# Reading an antibody interface on ComFB

An aspartate sits just past the last helix of competence protein ComFB, leading into a short tail of proline and histidines. This residue, the tail and the neighbouring helices and loops form the target site for an antibody Fv.

Target sequence: MTKEGLVMQRVHNVMEDAVADLLQQQWRNLPAACHCDGCKADVYALTLNRLKPHYVRMPVGSMYVKAHLMTVQSRATILTALTESVKIISADPHH

Starting Fv: VH: QVQLQESGPGLVKPSETLSLTCTVSGFSPKSSAVHWVRQAPGKGLEWLGVIVGEKPPEYNTPFTSRLTISVDTSKNQFSLKLSSVTAADTAVYYCARFSRRGPHHWGQGTLVTVSS VL: EIVLTQSPDFQSVTPKEKVTITCRASQSVRNLLHWYQQKPDQSPKLLIKHASTLASGIPSRFSGSGSGTDFTLTINSLEAEDAATYYCQQSASLLRTFGQGTKLEIK

All structures and binding effects described here are computed, and none is measured. Numbering runs sequentially along each chain, without an antibody scheme. Each round alters the template, meaning the best design so far, and is compared with it.

## Heavy CDR-H1 and CDR-H3

Problem 1. Heavy Lys30 has no lasting contact with the target. What does K30S do?

Solution. Predicted binding is about the same, and the template stays. Serine also makes no steady contact, so this position probably contributes little.

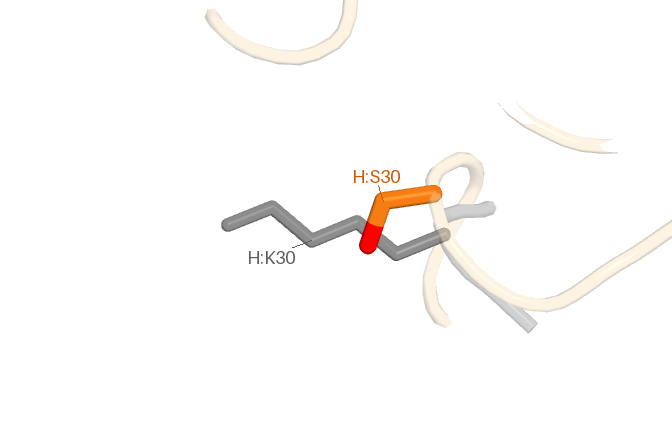
Heavy K30S, with the old side chain gray and the new one orange; target residues, blue in close-ups, are too distant to appear here. Throughout, dashed lines are the polar contacts of just the one model drawn; the discussion ignores those that don't recur across predictions.

Problem 2. Heavy Ser99 hydrogen-bonds to the backbone of target His95. How does S99N fare?

Solution. No real change in affinity is expected, and serine stays. The variant cannot be placed reliably on the target, so its contacts are unknown.

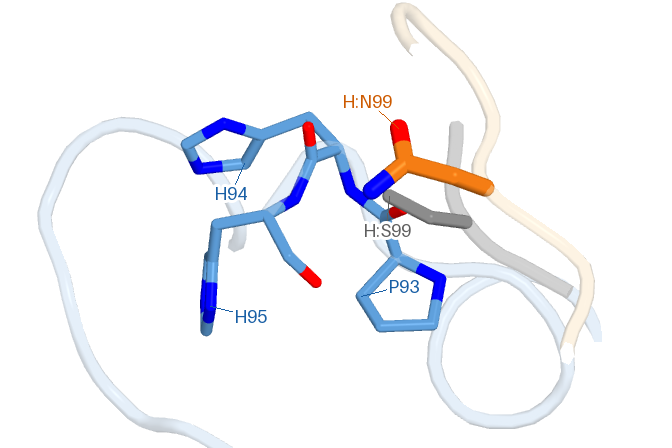
Heavy S99N beside target Pro93, His94 and His95.

## Light CDR-L3 and heavy position 35

Problem 3. Light Arg96 forms a salt bridge with target Asp92 and hydrogen-bonds to the backbone of target Ile88. What follows from R96V?

Solution. The variant is predicted to bind worse and is dropped. Its placement is uncertain, but valine's side chain can supply neither interaction, which likely explains the loss.

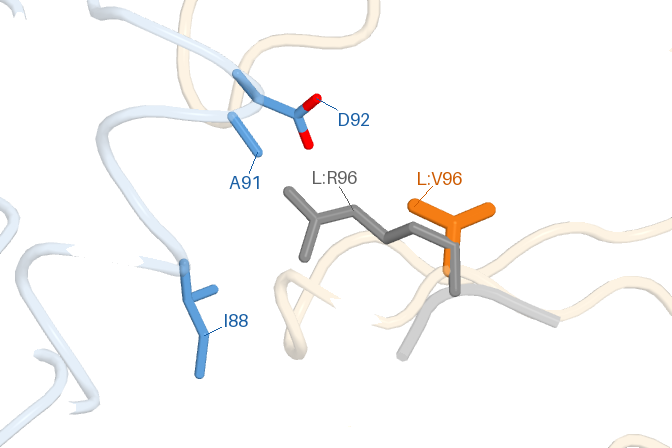
Light R96V, laid onto the template's pose, with target Ile88, Ala91 and Asp92.

Problem 4. Light Leu94 rests against target Lys87. What happens with L94D?

Solution. The replacement is expected to reduce affinity, so leucine remains. No dependable pose emerges. Aspartate might pair with lysine, but it gives up nonpolar surface and may be repelled by nearby target Glu84.

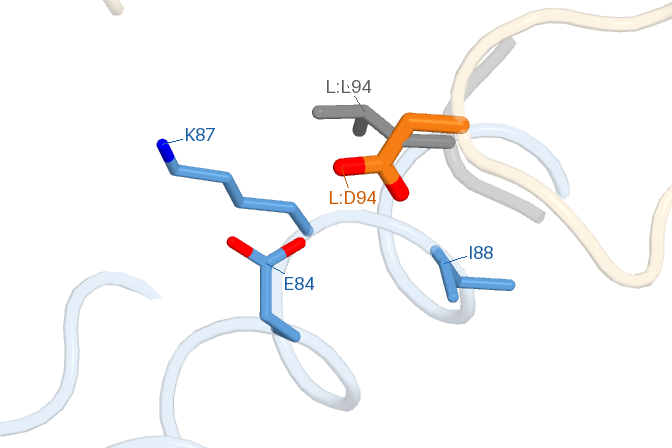
Light L94D, laid onto the template's pose, with target Glu84, Lys87 and Ile88.

Problem 5. Light Ala92 only grazes target Arg50 and Ile88. What does A92I do?

Solution. Predicted binding worsens, and alanine stays. With no trustworthy pose, crowding by the branched side chain is only a guess.

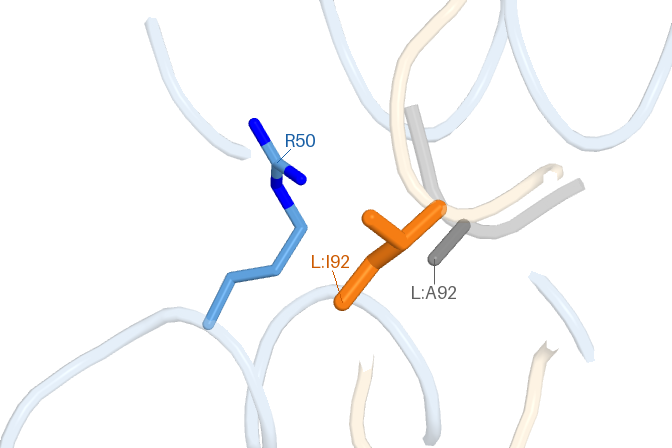
Light A92I beside target Arg50.

Problem 6. Heavy His35, in CDR-H1, lies against target Ala91 and hydrogen-bonds to its backbone. How does H35Y compare?

Solution. It is predicted to bind worse and is set aside. The new contacts are unresolved, though tyrosine may be too long to reproduce histidine's hydrogen bond.

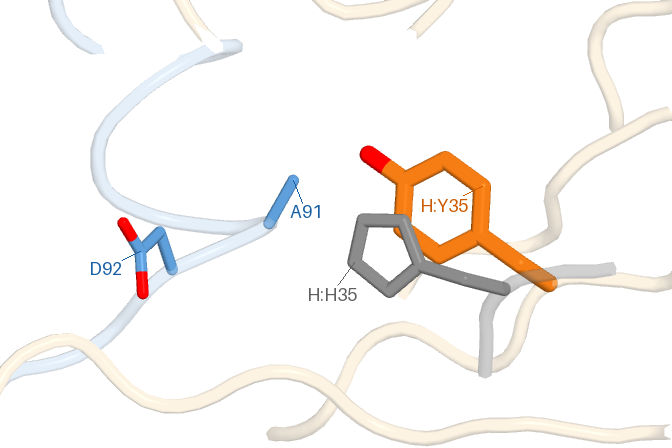
Heavy H35Y with target Ala91 and Asp92.

Problem 7. Back at light Leu94, against target Lys87, what comes of L94V?

Solution. Expected affinity hardly moves, and the template keeps leucine. Valine touches target Lys87 and Ile88, suggesting that nonpolar character matters more here than exact size.

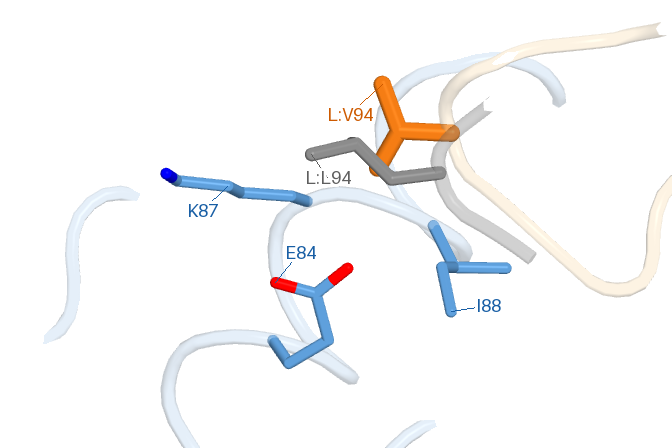
Light L94V with target Glu84, Lys87 and Ile88.

## Around the target's last helix

Problem 8. Heavy Ala33 touches target Ala91, heavy Val52 in CDR-H2 touches target Ala33 and Ser90, and light Leu94 meets target Lys87. What happens when heavy A33G/V52Y accompanies light L94V?

Solution. The combination is predicted to bind far better and becomes the template. Heavy Tyr52 spans target Ala33, Lys87, Ser90 and Ala91, heavy Gly33 merely brushes the target, and light Val94 still meets target Lys87.

Nearby, heavy Ser31 reaches target Cys34, and heavy Val50 reaches target Ala91. Heavy His35 trades its packing against target Ala91 for a hydrogen bond to target Asp92, while heavy Arg100 stops packing against that aspartate. Glycine may make room for the broad ring, but this round cannot apportion the credit.

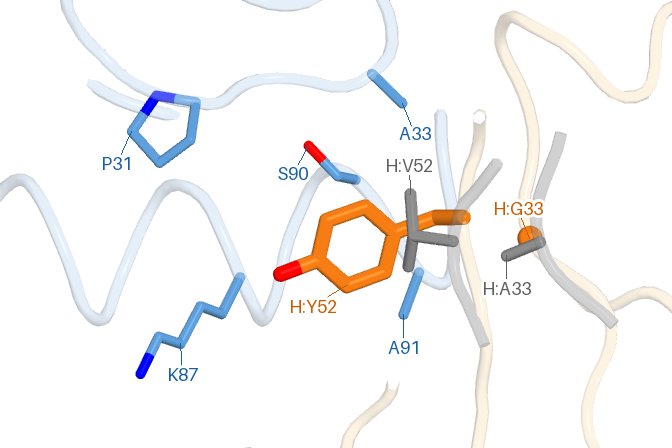
Heavy A33G/V52Y with target Pro31, Ala33, Lys87, Ser90 and Ala91.

## Heavy CDR-H3 and light CDR-L1

Problem 9. Heavy Gly102 lightly brushes target His94. What does G102S do?

Solution. A large drop in affinity is expected, so glycine stays. No reliable pose shows why. The loop may need a backbone conformation or tight spacing that only glycine readily allows.

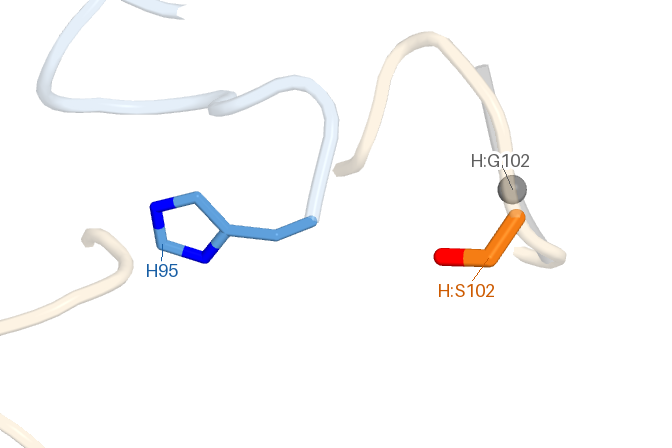
Heavy G102S, laid onto the template's pose, with target His95.

Problem 10. Heavy Arg100 leans on target Ile89, and its backbone hydrogen-bonds to those of target Asp92 and Pro93. How does R100N fare?

Solution. On this template it is predicted to bind far worse, and arginine stays. The variant has no convincing placement, so contacts cannot explain the result.

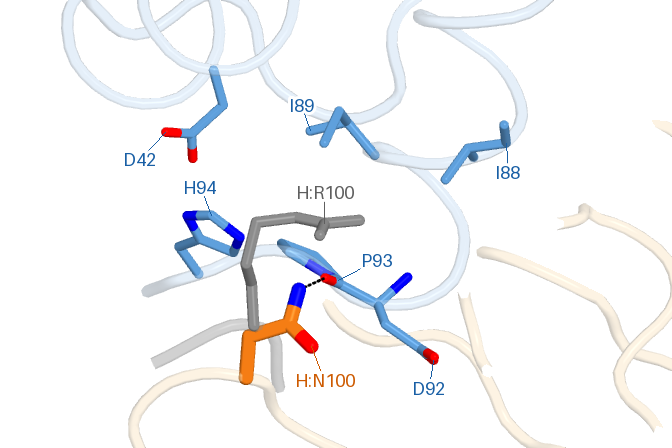
Heavy R100N with target Asp42, Ile88, Ile89, Asp92, Pro93 and His94.

Problem 11. Light Arg30, in CDR-L1, sits against target Asn49. What follows from R30M?

Solution. The replacement is expected to enhance affinity and joins the template. Methionine keeps the same contact. A plausible reason for the gain is that it preserves a long side chain while removing a positive charge near target Arg50.

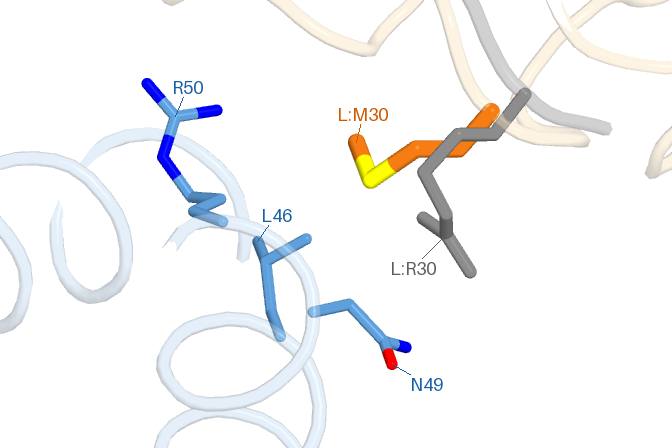
Light R30M with target Leu46, Asn49 and Arg50.

## Along the target's tail

Problem 12. Heavy Ser32, in CDR-H1, skims target Ala33, Ser90 and Pro93. What does S32R bring?

Solution. This variant is predicted to bind worse and is discarded. The arginine lies against target Pro93 and His95 and hydrogen-bonds to the latter's backbone, while heavy Arg97 loses its own bond there. The newcomer seems to displace an existing partner.

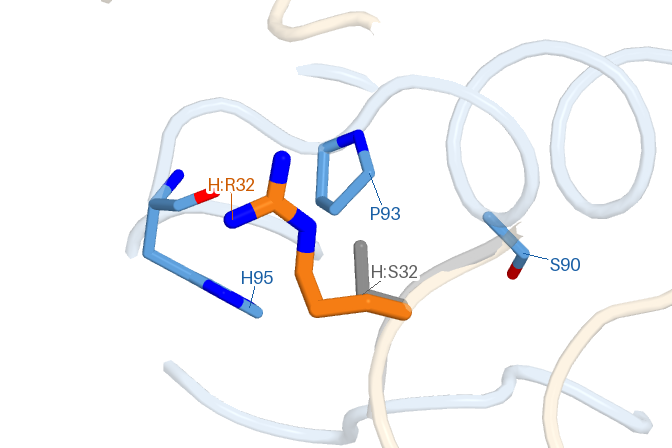
Heavy S32R with target Ser90, Pro93 and His95.

Problem 13. Heavy Ser99 now hydrogen-bonds to the backbone of target Pro93. What happens with S99T?

Solution. Predicted binding is essentially unchanged, and serine stays. Threonine only grazes target Asp92, Pro93 and His95, and heavy Arg101 no longer packs against target His94. Together with the asparagine result, this suggests that serine's hydrogen bond is dispensable.

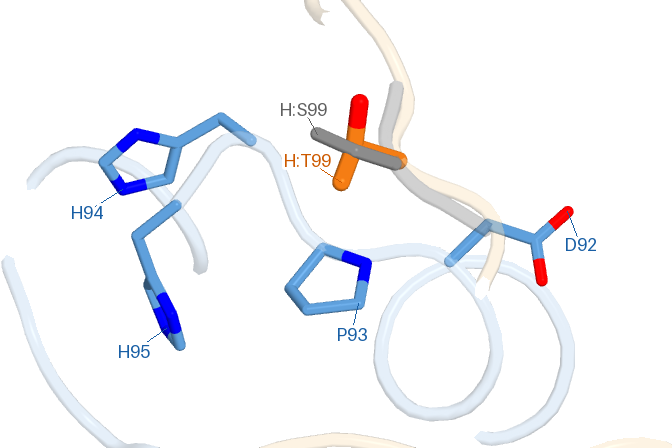
Heavy S99T with target Asp92, Pro93, His94 and His95.

Problem 14. With light Met30 in the template, heavy Arg100 touches target Asp42 and Ile89 and bonds backbone to backbone with target Pro93. How does R100N fare here?

Solution. It is predicted to bind better and becomes the template. Asparagine hydrogen-bonds to target Asp42 and the backbone of target Asp92, and rests against target His94. Its own backbone pairs with those of target Asp92 and Pro93.

A short amide plausibly suits this polar niche, yet the same replacement is expected to reduce affinity sharply in round 10. The templates differ only by light R30M, and the contacts do not explain the reversal, which may reflect context or uncertainty in the prediction.

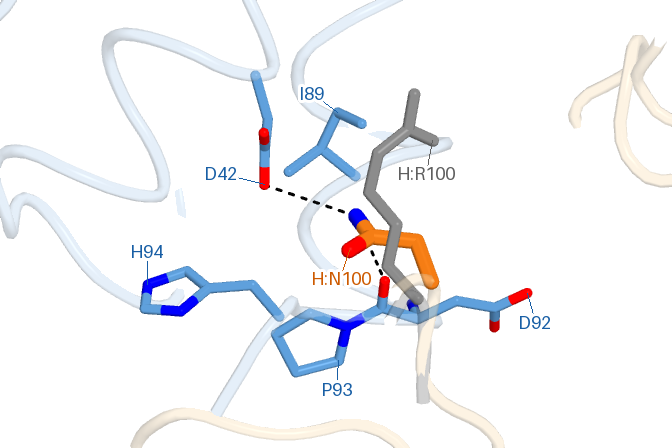
Heavy R100N with target Asp42, Ile89, Asp92, Pro93 and His94.

## Heavy CDR-H2 and heavy position 98

Problem 15. Heavy Tyr52 covers target Ala33, Lys87, Ser90 and Ala91. What does Y52V do?

Solution. It is expected to reduce affinity greatly, so tyrosine stays. Valine reaches only target Ser90 and Ala91. Heavy Ser31 and Val50 lose their packing and heavy Asn100 loses a hydrogen bond, although new contacts form along the tail. This isolates tyrosine's value in the present template, probably as a bridge between the last helix and the loop carrying target Ala33.

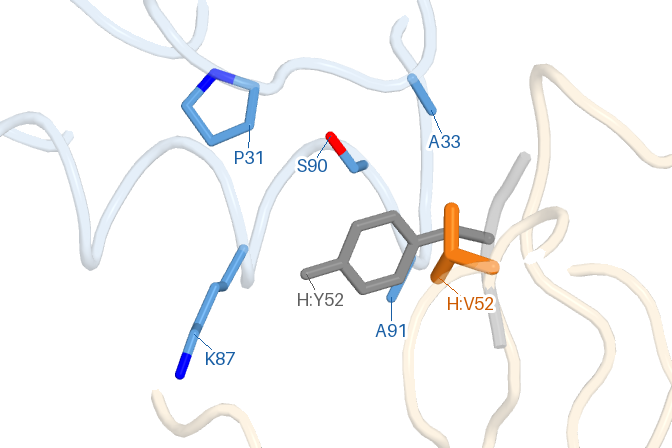
Heavy Y52V with target Pro31, Ala33, Lys87, Ser90 and Ala91.

Problem 16. Heavy Phe98, in CDR-H3, lies against target Asp92. What comes of F98L?

Solution. The variant is predicted to bind far worse, and phenylalanine remains. Leucine makes no lasting target contact, heavy Ser31 and Val50 lose their packing, and heavy Tyr52 leaves target Lys87. The ring may therefore brace the wider binding surface.

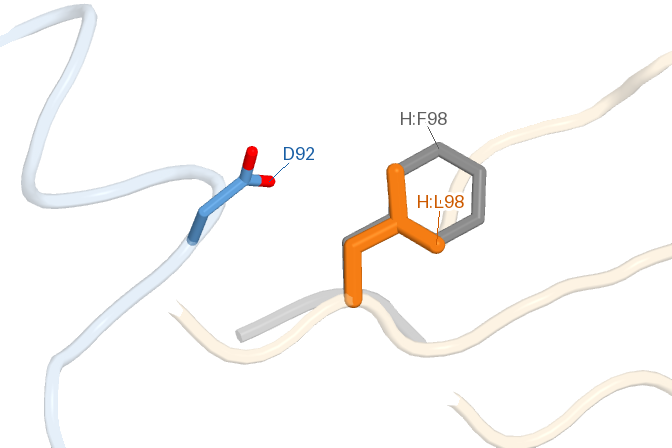
Heavy F98L beside target Asp92.

Problem 17. Heavy Lys55, in CDR-H2, touches target Pro31. How does K55Y compare?

Solution. Lower affinity is expected, so lysine stays. Tyrosine covers target Pro31 and Ala32 and hydrogen-bonds to the latter's backbone. Heavy Ser99 and Arg101 gain bonds to the tail, but heavy Asn100 loses its side-chain bond to target Asp92 and its packing against target His94. That rearrangement may cost more than the local contacts add.

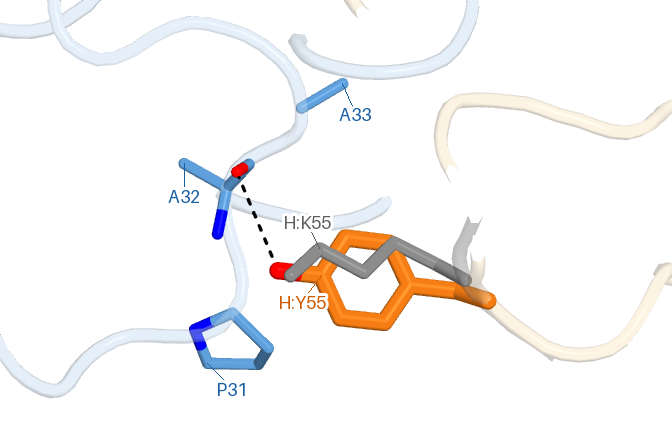
Heavy K55Y with target Pro31, Ala32 and Ala33.

## The whole interface

The best design is the template from round 14, carrying heavy A33G/V52Y/R100N and light R30M/L94V. It is predicted to bind far better than the start, with a confidently modelled interface.

Final Fv: VH: QVQLQESGPGLVKPSETLSLTCTVSGFSPKSSGVHWVRQAPGKGLEWLGVIYGEKPPEYNTPFTSRLTISVDTSKNQFSLKLSSVTAADTAVYYCARFSNRGPHHWGQGTLVTVSS VL: EIVLTQSPDFQSVTPKEKVTITCRASQSVMNLLHWYQQKPDQSPKLLIKHASTLASGIPSRFSGSGSGTDFTLTINSLEAEDAATYYCQQSASVLRTFGQGTKLEIK

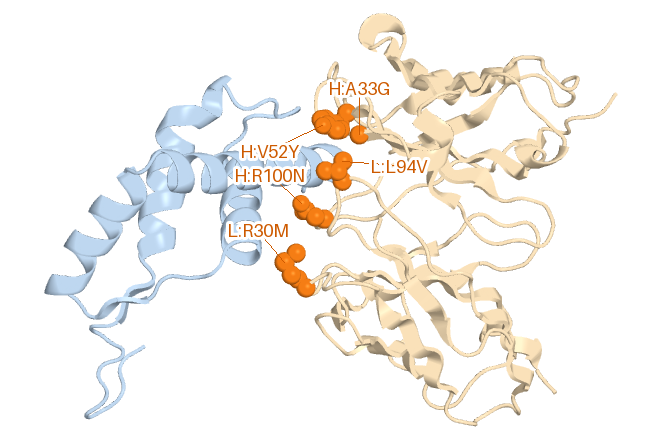
The final complex, with the target pale blue, the binder pale orange and side chains that differ from the start as orange spheres.

Around the target's last helix and Asp92, the predictions favor aromatic rings at heavy 52 and 98, a hydrogen-bonding histidine at heavy 35 and a salt-bridging arginine at light 96. Along the tail they favor glycine at heavy 102 and, in the final context, asparagine at heavy 100, which joins heavy Arg101 in engaging target Asp42. On the light chain they prefer uncharged methionine at 30, small alanine at 92 and nonpolar leucine or valine at 94. Heavy 30 and 99 tolerate the replacements tried.

The predictions disfavor aspartate at light 94, smaller side chains in place of the aromatic rings, and the bulkier replacements tried at heavy 32, 35, 55 and 102 and light 92. An added contact is best judged alongside the ones it displaces.